# Reviewing a minibinder for an Agromyces albus YCII-related protein

The target is a YCII-related domain-containing protein from Agromyces albus, or possibly one domain of it.

Target sequence: MTKTWLYRLRLNRIELLTEGPTPDEATALEGHWNHLVRLREEGRVIFVGRSDETDPERLFGDVVFTAPDEASARAVMESDPAVFAGVQSATLYPMKVFMVDAAALPPEEE

Starting minibinder, 63 residues: MIIEVESAEELERAKEIARELKPDEEYKRPDGAVGFHFAKLNIFAVAEKDEDGKYKVKIVRLN

Computed backbone of the complex, before any changes:
């Protein structure tokens, strides 16, 4: 039976926000997006989001996803290019998901 | 799977071999470790010197 996990991400270098990413950081962040898209295409994403904050202390990203055990979940987190390359630090949590309601999302059109 | 190699030279050879296998993506860490994503196999391979000073190639299946 598969289980639900969260990995929460935080930036390691705050100058990324004020000065932009280095080329290596930009590559890792593009890879990070591709990693999440692949996970979504495999049907394993429940939720991906980022706090809408400009203060580094308040900025975080969350990936809520499925994996059969902790080792598998940790592999997903650690192979995320942003985590691997050290652009972001991540912490893994086992998670119970009680409610998901996509109909509550505001429209993104325009 | 973890494959320990005996030297920095062997680790560099492993990175060269991995590149010849045409990974879809390559990522580097500031400490010199390199990660390779082989998309068709859904494998992430890491060539690194760990915190204990040992040289490793870690091969992780992502599904």
């Amino acid at each position: 039976m598969t289980k639900t996990w969260l990995y929460r991400l935080r930036l390691n270098r705050i100058e990324l926000l004020t000065e932009g990413p280095t080329p290596d950081e930009a590559t890792a962040l593009e890879g990070h997006w591709n990693h999440l898209v692949r996970l979504r295409e495999e049907g394993r994403v429940i939720f991906v989001g980022r706090s809408d904050e400009t203060d580094p202390e308040r900025l975080f990203g969350d990936v809520v996803f499925t994996a059969p055990d902790e080792a598998s979940a940790r592999a997903v987190m650690e192979s995320d290019p942003a985590v691997f390359a050290g652009v972001q630090s991540a912490t893994l949590y086992p998670m119970k998901v009680f409610m998901v309601d996509a109909a509550a999302l505001p429209p993104e059109e325009e | 799977m973890i494959i320990e190699v005996e030297s920095a030279e062997e680790l560099e050879r492993a990175k060269e071999i991995a590149r010849e296998l045409k990974p879809d993506e390559e990522y580097k860490r500031p400490d010199g470790a390199v990660g390779f994503h082989f998309a068709k196999l859904n494998i992430f391979a890491v060539a690194e010197k760990d915190e204990d000073g040992k040289y490793k190639v870690k091969i992780v299946r992502l599904n």

The site is mostly helical, and the binder meets it mainly with strands. Binder Y27 lies across target T27, A28, G31, P81 and F84, while binder R29, F44 and V46 also gather around F84. Binder E25 and H37 engage target R38, and binder V60 and L62 rest against target A75.

All structures and binding outcomes here come from computation, and none from experiment. Each variant is built on the baseline, the best design so far, and only changes that improve on it are kept.

## Variant 1: E25->N

Following E25->N, the target is predicted to be bound about as well as by the baseline. E25, on strand 2, forms a salt bridge with target R38, whereas neutral asparagine finds no steady partner. The bridge appears dispensable in this design, but nothing is gained and E25 stays.

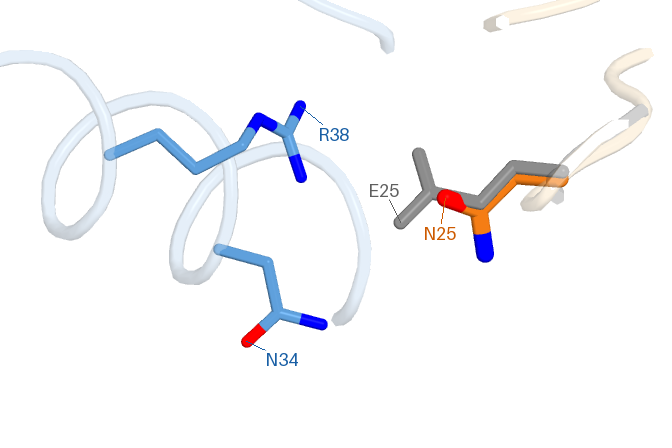
E25->N beside target N34 and R38, with the old side chain gray, the new one orange and target residues blue. Here and below, any dashes link polar atoms that lie close in one sampled model; the text follows the consensus of the predictions, so the two can differ.

## Variant 2: H37->F

With H37->F in place, the binder is expected to hold the target more tightly. Both rings pack against target R38 from strand 3. The less polar phenylalanine may offer a better face to arginine's flat, charged group and hydrocarbon stem. F37 joins the baseline.

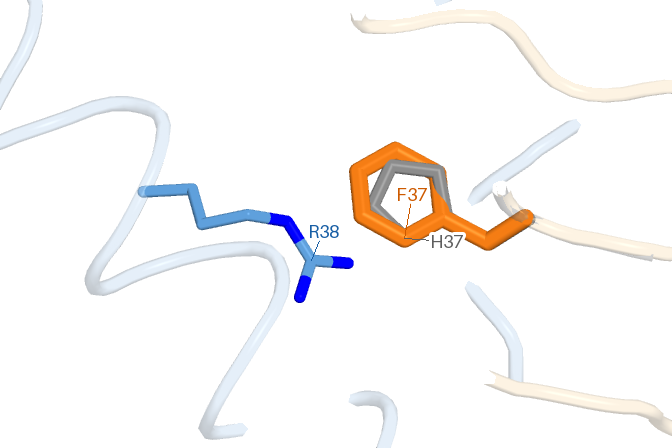
H37->F beside target R38.

## Variant 3: Y27->F/V60->I

The pair Y27->F/V60->I falls far short of the baseline in predicted binding. Beforehand, Y27 covers its five-residue target patch and V60, on strand 5, only grazes target A75. Afterward, the binder cannot be placed reliably, so the new contacts are unknown. This variant alone cannot assign blame to either change, and neither is kept.

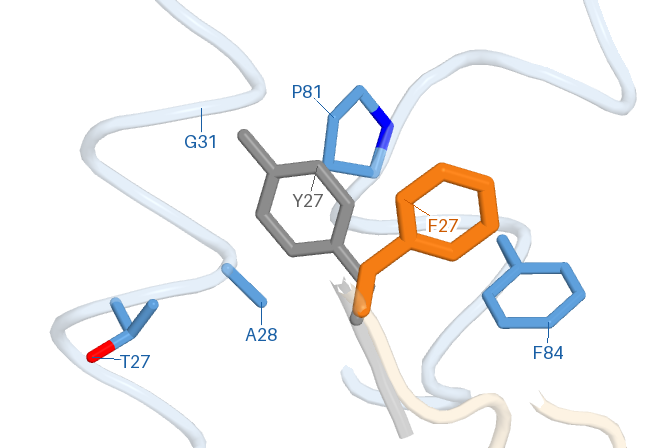
Y27->F overlaid on the earlier design's pose, with target T27, A28, G31, P81 and F84.

## Variant 4: K58->R/V60->I

Applied to this binder, K58->R/V60->I is predicted to benefit binding. On strand 5, arginine preserves lysine's salt bridge with target E78, and isoleucine turns a glancing touch on target A75 into packing. Arginine can make paired hydrogen bonds to a carboxylate, and isoleucine's extra carbon may fill a gap. Either or both could account for the gain, and both enter the baseline.

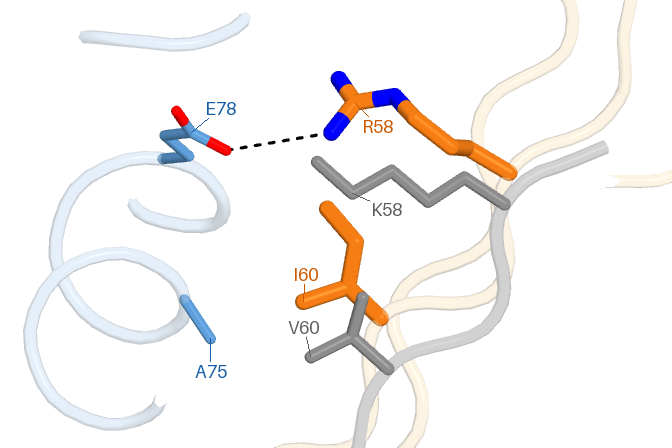
K58->R/V60->I with target A75 and E78.

## Variant 5: Y27->F

In the modelled complex, the Y27->F variant binds far less favorably than the baseline. Removing only the hydroxyl from this strand 2 ring replaces its broad target contacts with an uncertain placement. The same change may therefore explain variant 3, although no hydrogen bond from the hydroxyl is seen to account for the loss. Y27 stays.

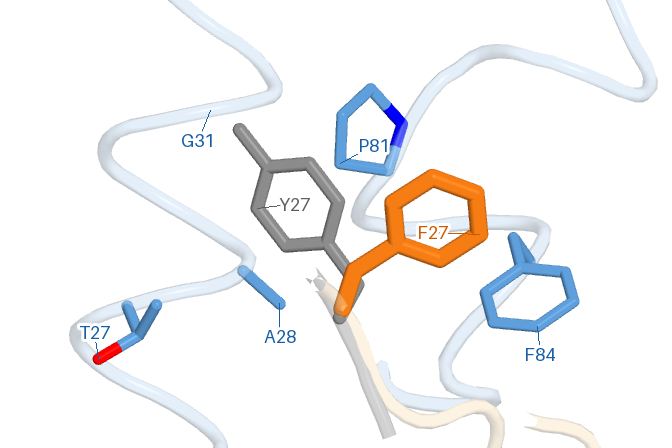
Y27->F superimposed on the earlier design's pose, with target T27, A28, G31, P81 and F84.

## Variant 6: F44->W

Introducing F44->W is expected to lower binding sharply. F44 packs from strand 4 against target S79 and F84, but with tryptophan no dependable binding arrangement emerges. The double ring may be too large for this space, and F44 is retained.

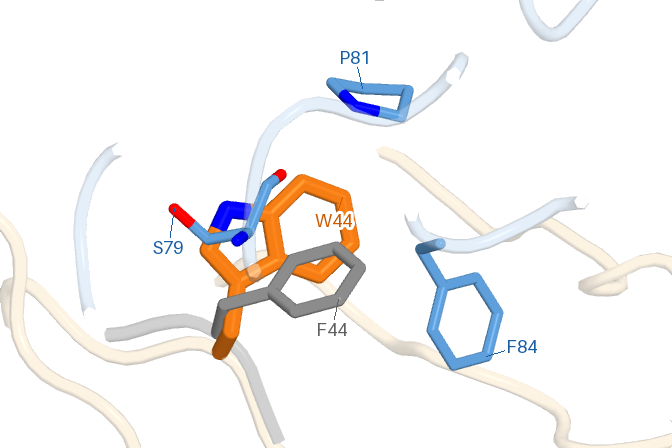
F44->W overlaid on the earlier design's pose, with target S79, P81 and F84.

## Variant 7: K56->H

After K56->H, the target is predicted to be held about as well as before. Neither side chain makes lasting target contact from this strand 5 position, which probably explains the indifference. The baseline keeps K56.

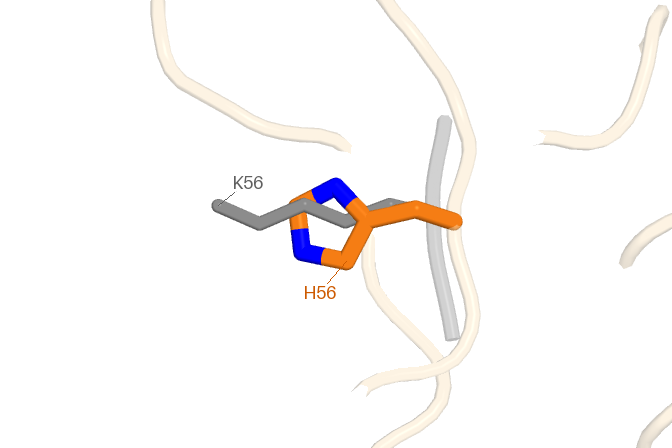
K56->H, with no target residue close enough to draw.

## Variant 8: E25->D

Once E25->D is made, the binder is modelled to bind much more loosely. The salt bridge with target R38 disappears, aspartate makes no steady contact, and the binder shifts on the target. Asparagine also loses the bridge without a penalty, albeit in the starting design, so that loss alone is an incomplete explanation. The shift may matter more. E25 remains.

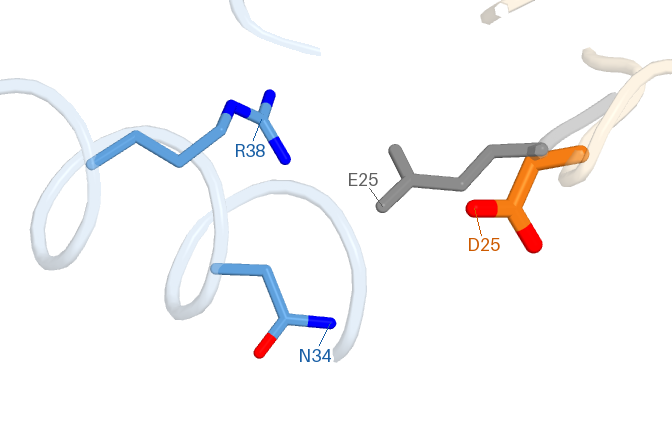
E25->D beside target N34 and R38.

## Variant 9: V5->L

V5->L roughly matches the baseline in computed binding. This loop position has no stable target contact with either residue, so the added carbon apparently has nothing to offer the interface. V5 stays.

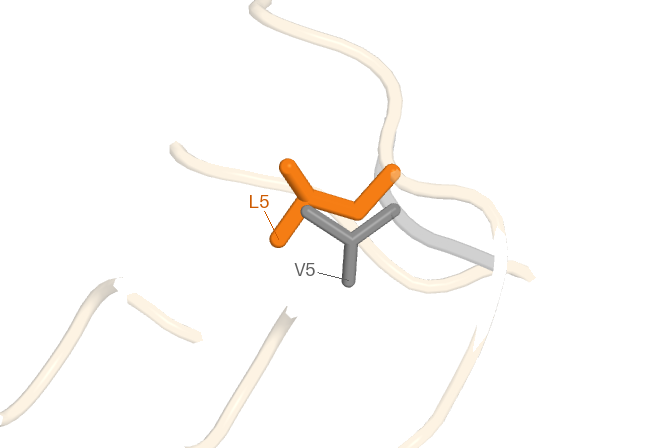
V5->L, with no target residue near enough to show.

## Variant 10: Y27->L

Y27->L is predicted to be highly detrimental to binding. Tyrosine spans target T27, A28, G31, P81 and F84, while the leucine variant has no trustworthy placement. A shorter, branched side chain may be unable to replace a flat ring here, despite being hydrophobic. The change is dropped.

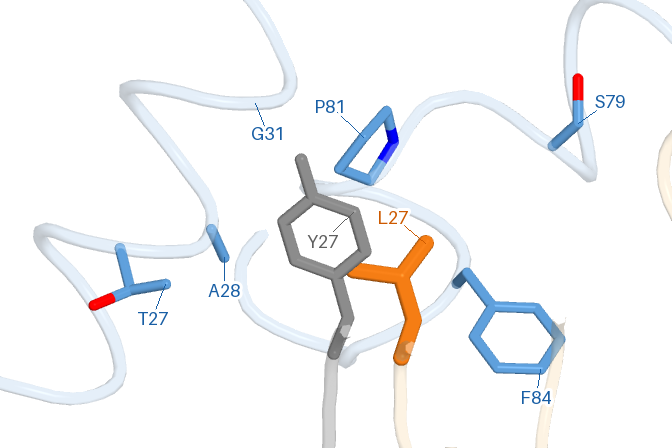
Y27->L with target T27, A28, G31, S79, P81 and F84.

## Variant 11: Y27->Q

Modelled with the target, the Y27->Q variant binds much less favorably than the baseline. Glutamine still reaches target P81 and F84 but gives up T27, A28 and G31. Binder E25 gains a hydrogen bond to target N34, while binder R58 loses its bridge to target E78. A slender polar side chain seems a poor cover for this largely nonpolar patch, and it is not kept.

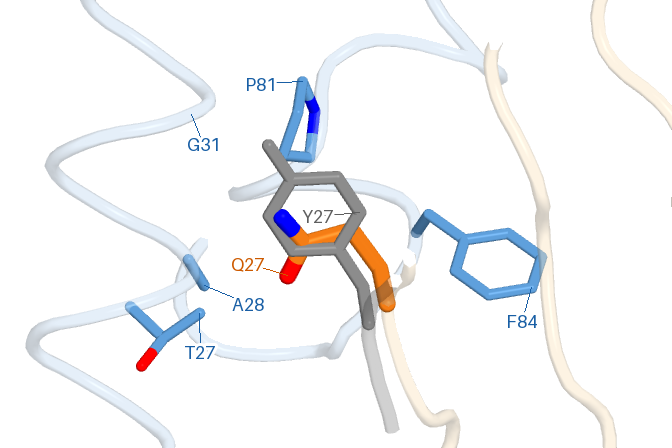
Y27->Q with target T27, A28, G31, P81 and F84.

## Variant 12: Y27->N

Introducing Y27->N greatly lowers predicted binding. The short amide only brushes target T27, A28, P81 and F84. Binder P30 picks up target A85, but binder K28 and R58 lose their bridges to target D24 and E78, and binder I60 leaves target A75. Such scattered losses suggest that the ring helps seat the whole binder. The baseline stands.

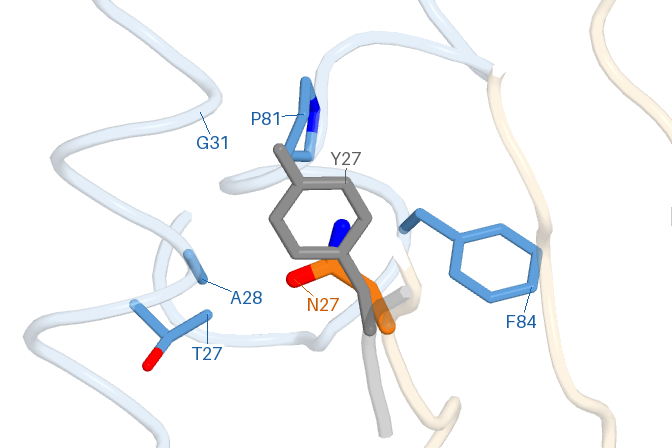
Y27->N with target T27, A28, G31, P81 and F84.

## Variant 13: F37->W

Following F37->W, the target is expected to be bound less well than by the baseline. Tryptophan still lies against target R38, and binder L62 adds packing on target V76. The contacts do not explain the decline, though the larger ring may fit less comfortably. F37 stays.

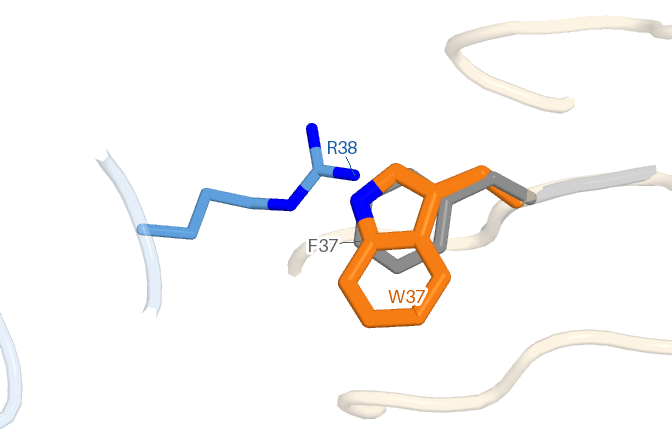
F37->W beside target R38.

## Variant 14: L62->K

With L62->K, the binder is predicted to grip the target more tightly. This loop residue keeps its backbone hydrogen bond to target R44 and its packing on S79, and lysine adds a hydrogen bond to target H35. Elsewhere, binder R29 gains packing on target A85, and binder A33 on target F84. These additions apparently outweigh having a positive charge near target R38. K62 joins the baseline.

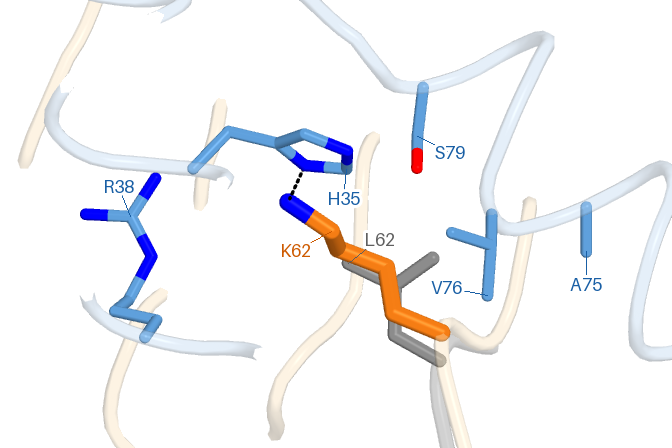
L62->K with target H35, R38, A75, V76 and S79.

## Variant 15: Y27->F

Y27->F outperforms this baseline in predicted binding and is kept. Phenylalanine covers the same five target residues as tyrosine, and binder E25 gains a hydrogen bond to target N34. Only K62 distinguishes this design from variant 5, where the same change fares very badly. Perhaps the contacts that come with K62 steady the binder enough for the more hydrophobic ring to pay off.

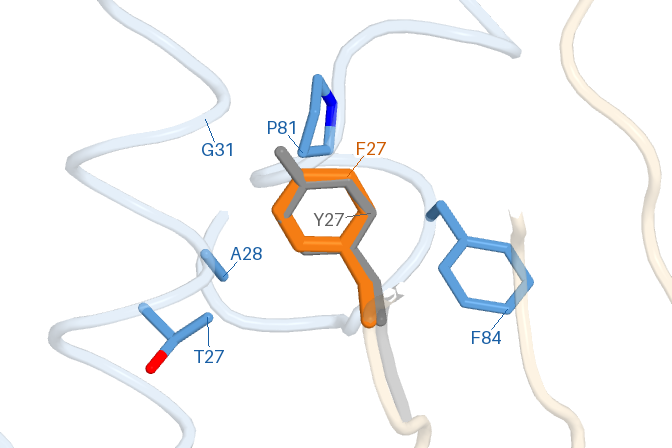
Y27->F with target T27, A28, G31, P81 and F84.

## Variant 16: V46->F

In the computed complex, the V46->F variant binds far less favorably than the baseline. Both residues meet target F84 from strand 4, and binder I60 gains packing on target S79. The contacts leave the loss unexplained, though crowding around F84 is plausible. V46 is retained.

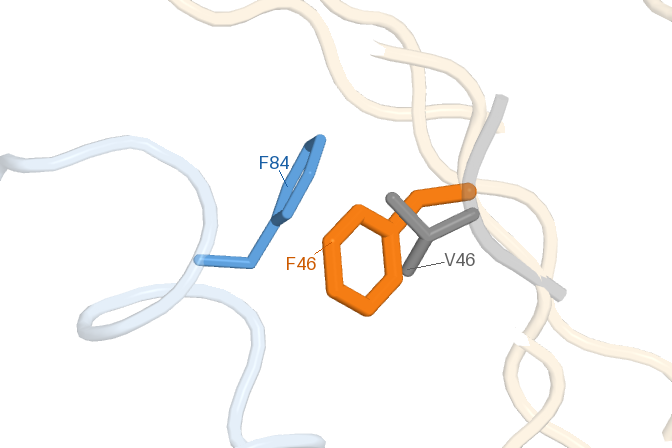
V46->F beside target F84.

## Variant 17: A33->F

Applied here, A33->F is predicted to harm binding severely. Alanine, on strand 3, packs against target F84, whereas the much larger phenylalanine hardly reaches it. The space probably suits a methyl group and cannot house a ring. A33 stays.

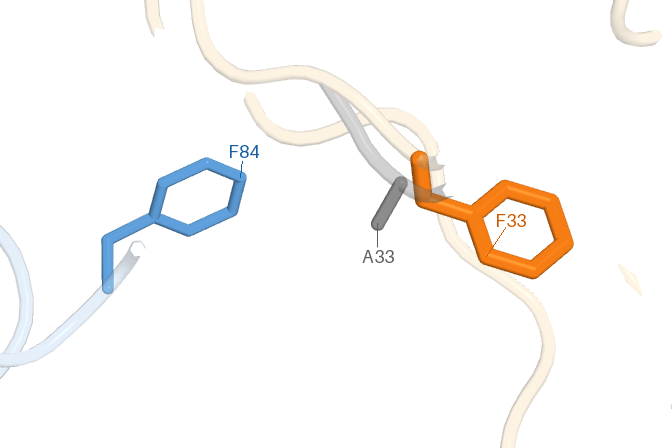
A33->F beside target F84.

## Variant 18: D52->E

Introducing D52->E is expected to leave binding essentially intact. The change lengthens an acidic loop residue, and neither form engages the target steadily. The baseline keeps D52.

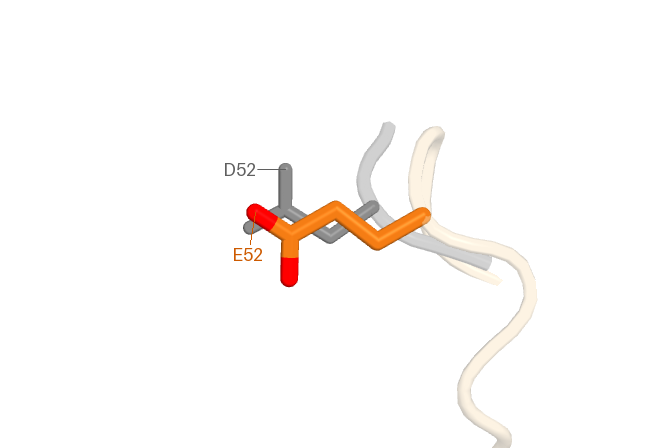
D52->E, with no target residue close enough to draw.

## The final design and what the target favors

The best design is variant 15, which carries Y27->F/H37->F/K58->R/V60->I/L62->K. Its predicted binding is far better than that of the starting design, and its interface is modelled with confidence.

Final sequence: MIIEVESAEELERAKEIARELKPDEEFKRPDGAVGFFFAKLNIFAVAEKDEDGKYKVRIIRKN

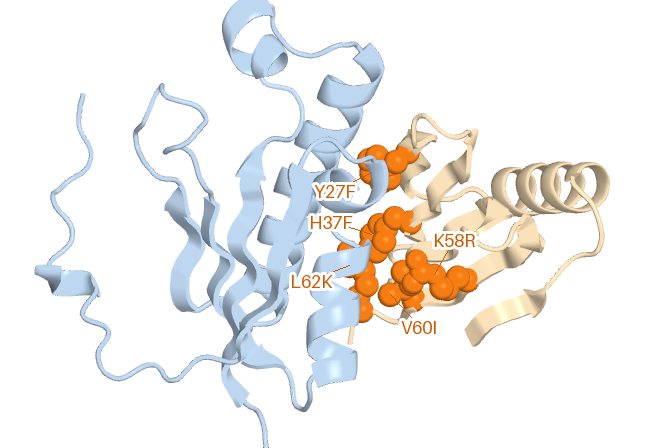
The final complex, with the target pale blue, the binder pale orange and side chains that differ from the start as orange spheres.

The predictions favor an aromatic ring at binder position 27, spread over target T27, A28, G31, P81 and F84. Phenylalanine is preferred alongside K62, but tyrosine is far better without it, so a rejected change can deserve another try once the interface has changed. Around target F84, they favor binder R29 and F44 together with the small side chains of A33 and V46.

At target R38, phenylalanine at binder position 37 does better than histidine or tryptophan. Binder E25 reaches both target R38 and N34, although asparagine is tolerated there in the starting design. Binder N42 hydrogen-bonds to target E42, though no alternative is tested, and lysine at 62 is favored for reaching target H35 while its backbone holds R44. Binder R58 and I60, supported only as a pair, supply a positive charge for target E78 and hydrophobic packing for A75.

The predictions argue against larger rings at binder positions 37 and 44, phenylalanine at 33 or 46, leucine or amides at 27, and aspartate at 25. The changes tried at 5, 52 and 56, which make no steady target contact, make little difference.